# A helical minibinder on the surface of RuvC

The starting design is an 87-residue helical minibinder that rests against helices and neighbouring loops of bacterial RuvC, the crossover junction endodeoxyribonuclease that cleaves Holliday junctions. All structures and binding outcomes here are computed predictions, and none comes from experiment.

Target sequence: MVILGIDPGFSVTGYSILKKQSGLTAGLKNKNQITLLDHGFLKMSAAQSLSVKVGIFHDLFTEKIKLHGVTVISLETPFLGKNAQTFLKLGYLRGILYLLAQQHGLAICEFAPREVKQNVTGYGAATKEQVAQVLSMLFPQIPKPLKEDVTDAIAISLCGLWQSERKHL

Starting design: GLTREERIAEARRELFVLLYNAFREQGQAGVVDRAFFGGDPDEELEKLPFDPETLEDLREVFEKYGDVIEDDETLRALRRRFRRALQ

In silico complex, binder last:
Amino acid sequence: MVILGIDPGFSVTGYSILKKQSGLTAGLKNKNQITLLDHGFLKMSAAQSLSVKVGIFHDLFTEKIKLHGVTVISLETPFLGKNAQTFLKLGYLRGILYLLAQQHGLAICEFAPREVKQNVTGYGAATKEQVAQVLSMLFPQIPKPLKEDVTDAIAISLCGLWQSERKHL
Amino acid sequence: GLTREERIAEARRELFVLLYNAFREQGQAGVVDRAFFGGDPDEELEKLPFDPETLEDLREVFEKYGDVIEDDETLRALRRRFRRALQ
């Protein structure tokens, strides 16, 4: 099972790819045998048109899906905050992810922001620092400090992975 | 080899991951997080219900890192909690 977690944004999109593997780890079986295959972010300039931005977004994640053999997309449900235009624009990126899921036969998982924080830290109002602390313990290979967009994407990926595990029980 | 400070960090990480994975699904990820970061580890670790599998896993880590347990407040508290669970 290979999870692509995405925190969509028109300025910066964070992403991470987790693989759940079978294997034995003496004394530490609850490491979950989870490998962080890839992580990063996509920056897009305000000077680029909407059509250029959505094309770049689509092409990048098409490539990532194929390269890593992704089977699940995990994403955060956008929060309707003070900026309704930002909320609506995120719908374009979400639509692309749903199209990619249909085209490549992928499952899709969605999580509210509080739900992601609750699942990772046990506290729905956790700070980004509290989330980052947990992730740095789980994935020591990640350079510190973590960029927030990447931290968010890894947390979203974990939620998708854990939900997928429960469905197979 | 690892420096003593690196061994302490490695022990903290192994014990954090062990407890986190054991107790996250029970809604206690926050207890584990606070025990290792910013909370009172004696108070927080008392809330965790160790089962025999968790106790055996803890024993193995304590054997591996016995030389550095006393150097960290959370590791000391966890060893105290572990000993109480063995009674």
């Amino acid at each position: 099972m290979v999870i692509l977690g995405i925190d969509p944004g028109f300025s910066v999109t964070g992403y991470s790819i987790l693989k759940k593997q079978s294997g034995l780890t003496a004394g530490l079986k609850n490491k979950n045998q989870i490998t962080l295959l890839d992580h990063g972010f996509l920056k897009m300039s305000a000077a680029q048109s909407l059509s250029v931005k959505v094309g770049i977004f689509h092409d990048l994640f098409t490539e990532k899906i194929k390269l890593h053999g992704v089977t699940v997309i995990s994403l955060e449900t956008p929060f309707l905050g003070k900026n309704a235009q930002t909320f609506l624009k995120l719908g374009y990126l979400r639509g692309i992810l749903y199209l990619l899921a249909q085209q490549h036969g992928l499952a899709i998982c969605e999580f509210a922001p509080r739900e992601v924080k609750q699942n990772v830290t046990g506290y729905g109002a956790a700070t980004k620092e509290q989330v980052a602390q947990v992730l740095s313990m789980l994935f020591p290979q990640i350079p510190k400090p973590l960029k927030e967009d990447v931290t968010d994407a890894i947390a979203i990926s974990l939620c998708g992975l854990w939900q997928s595990e429960r469905k197979h029980l | 080899g690892l420096t003593r400070e690196e061994r302490i960090a490695e022990a903290r990480r192994e014990l954090f991951v062990l407890l986190y994975n054991a107790f996250r699904e029970q809604g206690q990820a926050g207890v584990v997080d606070r025990a290792f970061f910013g909370g009172d580890p004696d108070e927080e670790l008392e809330k965790l219900p160790f089962d025999p599998e968790t106790l055996e896993d803890l024993r193995e880590v304590f054997e591996k890192y016995g030389d550095v347990i006393e150097d960290d407040e959370t590791l000391r508290a966890l060893r105290r909690r572990f000993r109480r669970a063995l009674q």

Binder helix 1 supplies most of the contacts. Its Arg13, Phe16 and Tyr20 cover a nonpolar patch formed by the target's Val134, Met137, Leu138, Pro140 and Trp162, while Asn21 meets target Asn32 and Arg24 leans on target Trp162. In binder helix 2, Gly30 makes a backbone-to-backbone hydrogen bond with target Thr121. Phe37, in the following loop, lies against target Gln133 and Met137, and Glu53 of helix 4 pairs with target Lys29.

## Helix 1 and its neighbours

The first mutant, A35V, enlarges a residue of binder helix 2 that has no lasting contact with RuvC. It ranks about the same as the starting design and is not kept. Valine makes no steady contact either, which probably explains the indifference.

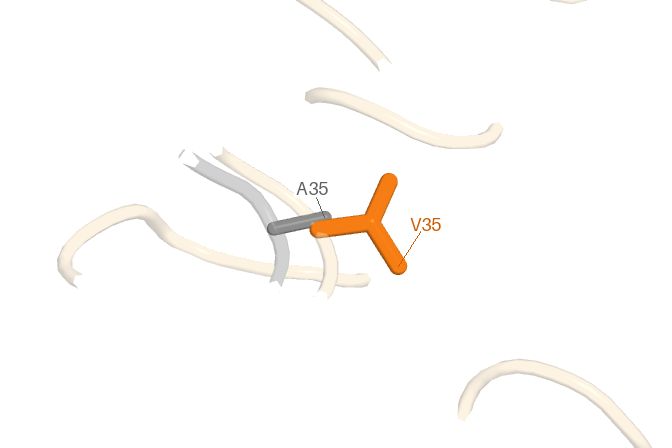
A35V is shown with the old side chain in gray and the new one in orange; target residues, blue in these close-ups, are too distant to be drawn here. These views use one predicted model apiece and draw its polar contacts as dashes; the text counts only contacts that most of the models share.

N21H replaces the helix 1 asparagine that lies against target Asn32 and hydrogen-bonds to it. The modelled interface improves, making this the best design so far. His21 stays against Asn32 but without the hydrogen bond, so that bond appears dispensable. The broad imidazole ring may fit this target loop better than a small amide does, although the contacts alone do not explain the gain.

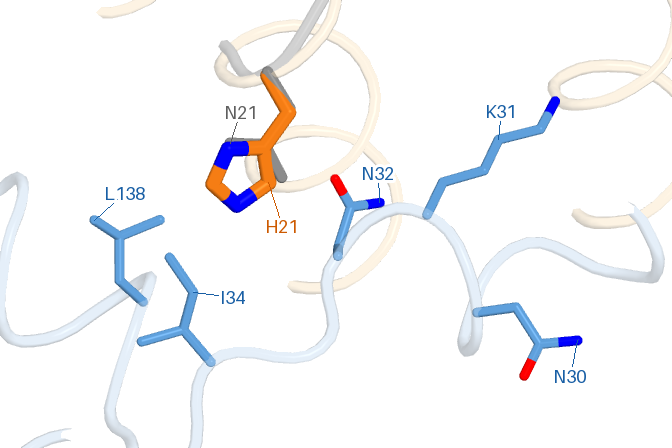
N21H is shown with target Asn30, Lys31, Asn32, Ile34 and Leu138.

With His21 in place, R24Q changes the binder arginine that rests on target Trp162. The result is a large predicted loss, and Arg24 stays. Gln24 still touches the tryptophan and adds a hydrogen bond to the backbone of target Asn119, while binder His21 gains contact with target Ile34. Added contacts thus need not make a better design. Arginine's length and positive charge probably matter here, since a guanidinium group suits both an aromatic ring and an acid such as the target's nearby Glu165.

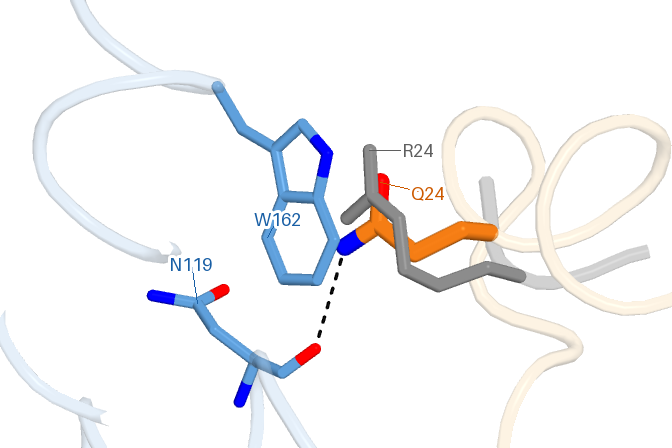
R24Q is shown beside target Asn119 and Trp162.

Y20M/G30Y alters helices 1 and 2 together. Binder Tyr20 nestles among target Val120, Val134, Leu138 and Trp162 and hydrogen-bonds to the Val120 backbone, while Gly30 bonds to the backbone of target Thr121. The mutant ranks far worse and is dropped. It cannot be placed reliably on RuvC, so its contacts are unknown. Methionine lacks tyrosine's ring and hydroxyl, and a tyrosine at position 30 might crowd a close backbone approach; either could be responsible.

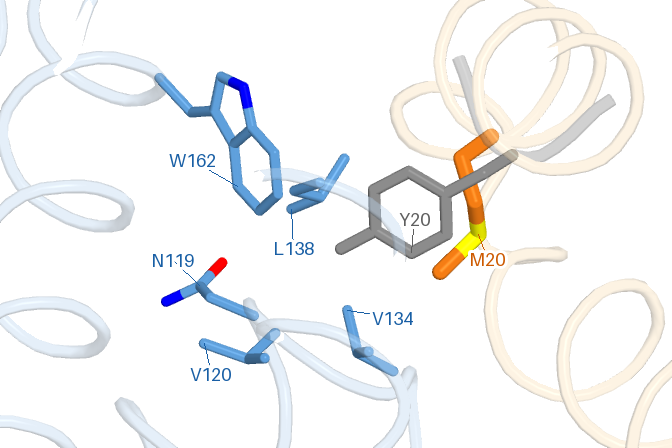
Y20M is shown among target Asn119, Val120, Val134, Leu138 and Trp162.

In R13I/V17N, the binder exchanges an arginine lying along target Met137 and Pro140 and a valine touching target Leu138. By the model, this mutant is far less likely to bind, and neither substitution is retained. No dependable bound arrangement emerges. Isoleucine may lack the reach of arginine, and asparagine brings a polar amide to a nonpolar spot, but the two effects cannot be separated.

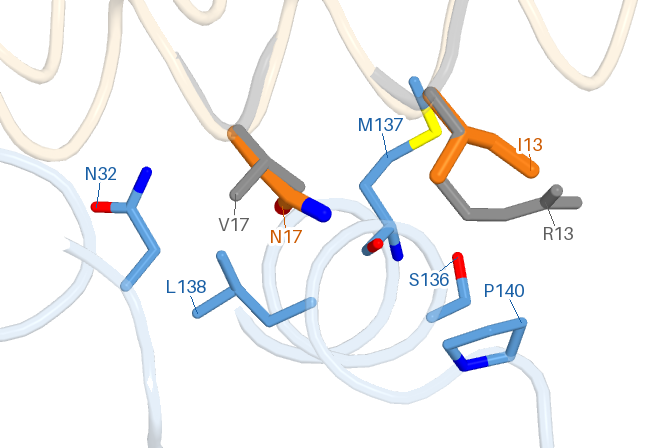
R13I/V17N is laid onto the earlier design's pose, with target Asn32, Ser136, Met137, Leu138 and Pro140.

H21E puts an acid in place of the binder histidine that sits against target Asn32. It ranks worse, so His21 remains. Glu21 touches the same asparagine, which suggests that the nature of the side chain matters more than contact as such. A carboxylate is costly to strip of water, and this one finds no salt bridge in compensation.

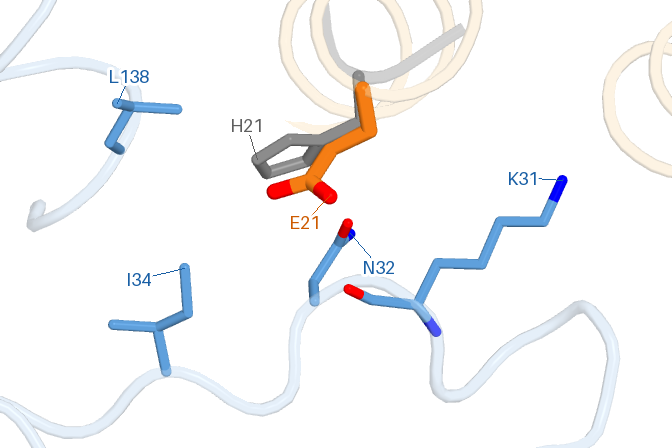
H21E is shown with target Lys31, Asn32, Ile34 and Leu138.

E14F places an aromatic ring on helix 1, where the binder's glutamate has no persistent target partner. The modelled interface deteriorates sharply, and the substitution is discarded. The mutant's position on RuvC is uncertain, and no lost contact of Glu14 accounts for this. The glutamate may help stabilize the binder's own helix, or the phenylalanine may encourage competing arrangements.

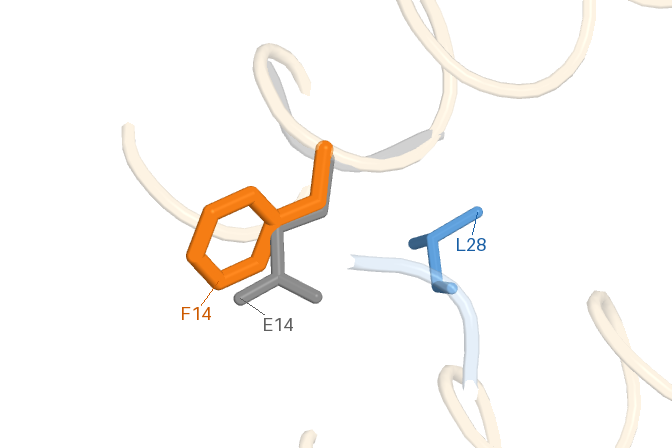
E14F is superimposed on the earlier design's pose, near target Leu28.

## Around the Thr121 loop and Met137

G30L/E53W replaces the binder glycine bonded to the backbone of target Thr121, along with a glutamate that pairs with target Lys31 in the best design so far. The pair brings a predicted loss and is not carried forward. Leu30 preserves the backbone bond and adds contact with target Thr121, Tyr123 and Gln130, whereas Trp53 finds no steady partner. The lost salt bridge, an exposed tryptophan or strain around the leucine could each outweigh the extra packing.

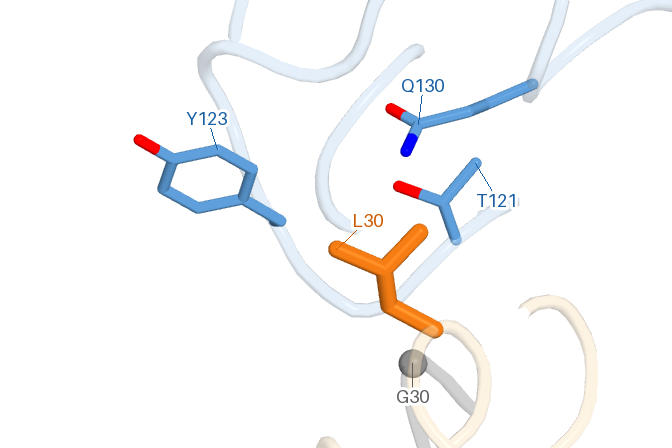
G30L is shown against target Thr121, Tyr123 and Gln130.

H21D/G30S changes the same glycine at target Thr121, together with the binder histidine that meets target Asn32. This mutant ranks far worse and is set aside. Ser30 keeps the backbone bond and touches target Gly122, and binder Asp57 gains contact with target Lys29. However, Asp21 loses hold of the target, and binder Tyr20 no longer rests against target Val120. Harm from an acid at position 21 would agree with H21E, though the serine may contribute too.

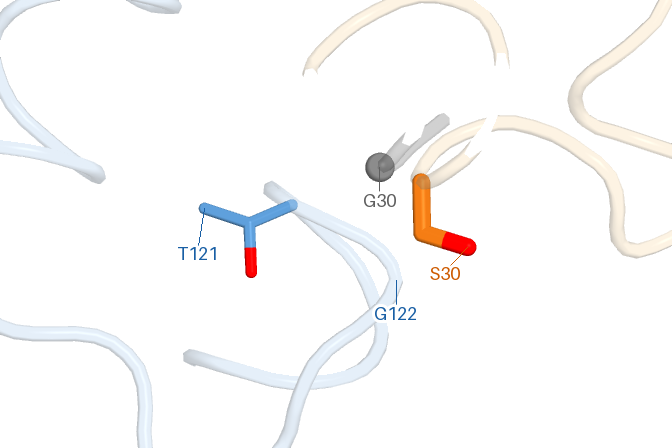
G30S is shown next to target Thr121 and Gly122.

R12F substitutes a helix 1 arginine that only grazes target Met137. A large predicted loss follows, and Arg12 is retained. The model settles on no trustworthy placement, an effect that so faint a contact hardly explains. As with E14F, trading a charged residue at the margin for phenylalanine may disturb the binder itself or change which face it presents.

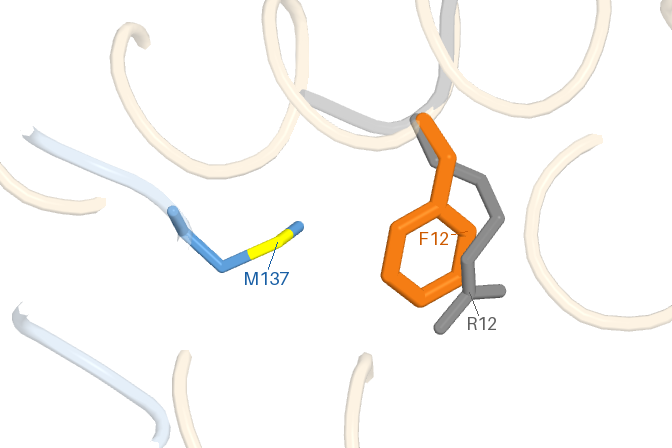
R12F is laid onto the earlier design's pose, beside target Met137.

A29L/A35V enlarges two alanines of binder helix 2. Ala29 just brushes target Val120, Thr121 and Gly122, while Ala35 has no regular partner. The mutant ranks better and becomes the best design so far, carrying both substitutions along with His21. Leu29 now lies against target Thr121 and Gly122, although the backbone bond between binder Gly30 and Thr121 is lost. Val35 still makes no steady contact, and A35V alone made no clear difference earlier, so the gain probably comes from leucine filling space that alanine cannot.

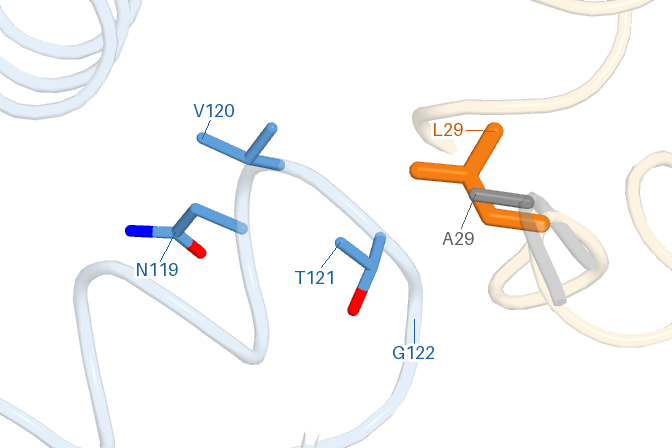
A29L is shown with target Asn119, Val120, Thr121 and Gly122.

## Helix 4 and the Phe37 loop

E60R reverses the charge of a binder helix 4 residue that forms a salt bridge with target Lys29. The ranking is essentially unchanged, and Glu60 stays. Arg60 only skims the lysine, so the bridge seems to contribute little. This is common for exposed ion pairs, whose partners are already well accommodated by water.

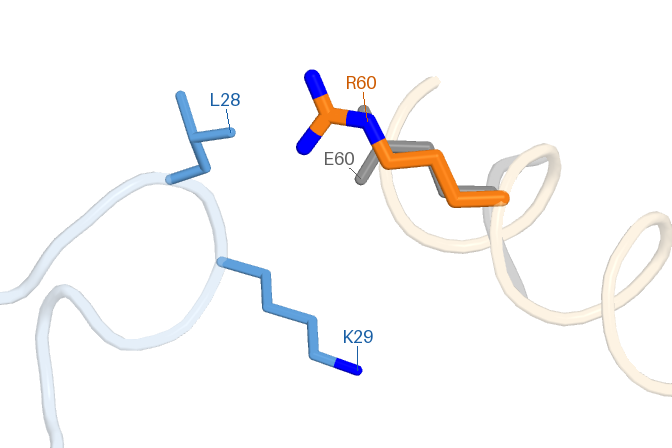
E60R is shown near target Leu28 and Lys29.

F37N/E60L removes that same partner of target Lys29, as well as the binder's aromatic ring over target Gln133 and Met137. The model finds this mutant less likely to bind, and it is not adopted. Asn37 hydrogen-bonds to Gln133 but no longer covers Met137, and Leu60 has no lasting contact. Since E60R gives up the salt bridge without evident cost, loss of the ring is the likelier cause, though F37N is not tested alone.

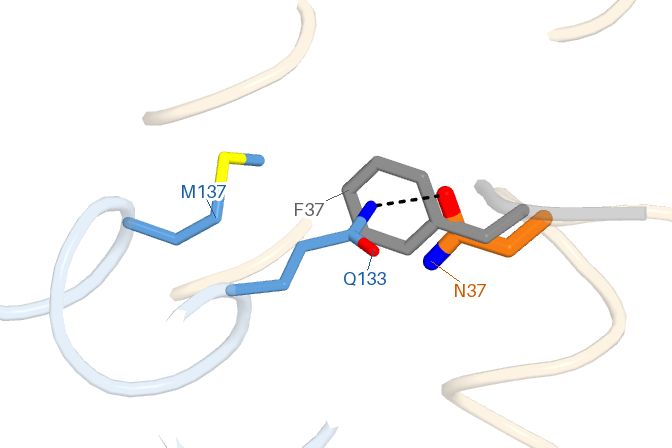
F37N is shown with target Gln133 and Met137.

D57Q/E60W takes two acids from binder helix 4: Asp57, in marginal contact with target Lys29, and Glu60, which pairs with it. There is no clear predicted gain or loss, so the best design so far stands. Gln57 lightly touches target Leu28 and Lys31, and Trp60 finds no stable contact. This edge of the interface seems neither to need these charges nor to reward a large ring.

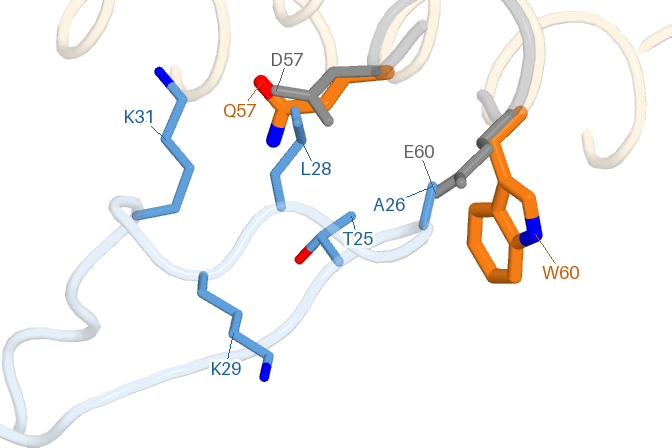
D57Q/E60W is shown with target Thr25, Ala26, Leu28, Lys29 and Lys31.

E53N neutralizes another helix 4 acid, which at this stage only just reaches target Lys31. The mutant ranks about level and is not kept. Asn53 makes no steady contact with RuvC, and there was probably little interaction to lose.

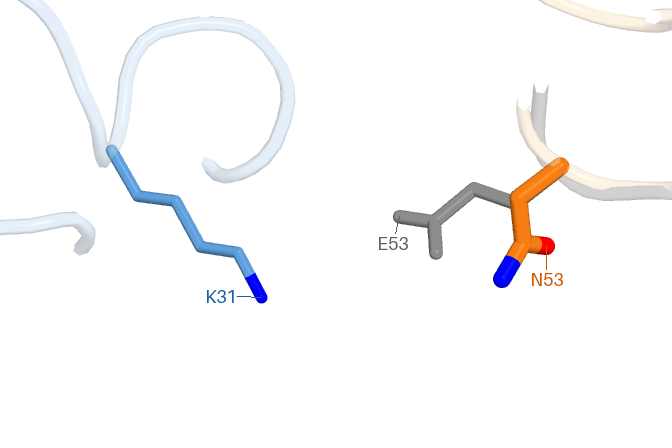
E53N is shown near target Lys31.

## Helix 2 opposite Tyr123, Gln133 and Met137

D33H replaces a binder aspartate that makes only glancing contact with target Tyr123 and Gln133. The modelled interface improves, and the mutant becomes the best design so far. His33 lies against target Tyr123 and Gln130 and hydrogen-bonds to Gln133. Histidine plausibly suits this mixed aromatic and polar site because it offers both a flat ring and hydrogen-bonding nitrogens. Elsewhere, binder Arg13 loses a hydrogen bond to the backbone of target Met137, a bond that comes and goes among these designs.

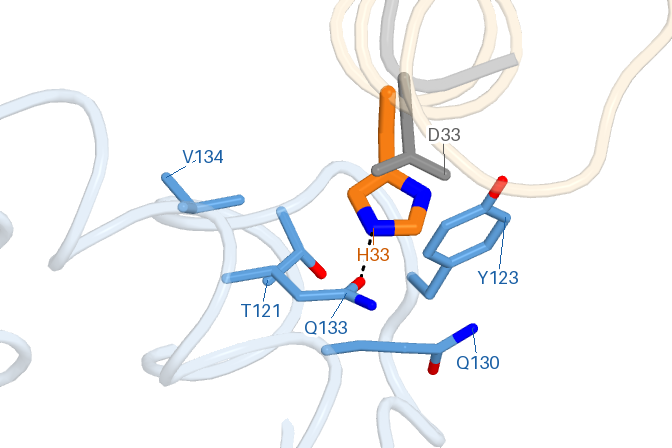
D33H is shown among target Thr121, Tyr123, Gln130, Gln133 and Val134.

F36L trims a helix 2 phenylalanine that scarcely reaches target Met137. It ranks worse, and Phe36 is kept. Leu36 touches the methionine just as lightly, but binder His33 loses its contact with target Tyr123, even as binder Arg13 regains its backbone hydrogen bond. The phenylalanine may therefore act indirectly, helping to position helix 2.

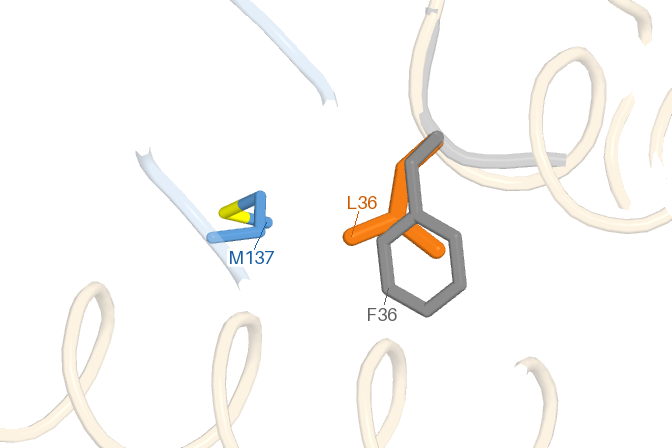
F36L is shown beside target Met137.

## The interface as a whole

The best design overall is N21H/A29L/D33H/A35V. It ranks far better than the starting design, and its interface is predicted with confidence.

Final design: GLTREERIAEARRELFVLLYHAFREQGQLGVVHRVFFGGDPDEELEKLPFDPETLEDLREVFEKYGDVIEDDETLRALRRRFRRALQ

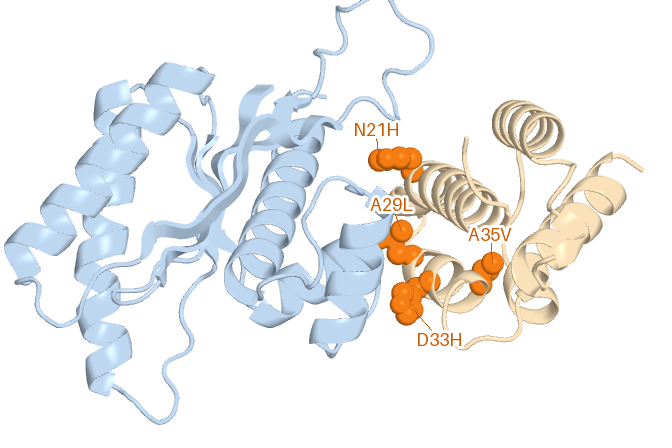
The final complex is shown with the target in pale blue, the binder in pale orange and the side chains that differ from the start as orange spheres.

The predictions favor a binder that covers the target's nonpolar patch around Val134, Met137 and Leu138. The binder does this with the long chain of Arg13, the small hydrophobe Val17 and the aromatic rings of Phe16, Tyr20 and Phe37, with Tyr20 also bonding to the target backbone. Several of these residues are changed only in pairs, and Phe16 never, so their individual importance is inferred. Position 24 strongly prefers arginine to glutamine, and in the final model Arg24 both rests on target Trp162 and pairs with target Glu165.

Around that centre, the model favors histidine at binder position 21 against target Asn32, leucine at 29 against target Thr121, and histidine at 33 among target Tyr123, Gln130 and Gln133. Glycine remains the safest choice at position 30, where the final binder's backbone bonds to target Tyr123, although its replacements are never tested alone. The acids of helix 4 can pair with target lysines but appear more open to change.

The predictions argue against an acid at position 21, small polar residues over the nonpolar patch, and phenylalanine in place of binder Arg12 or Glu14. They also favor keeping Phe36: a residue that hardly touches the target is not necessarily free to change.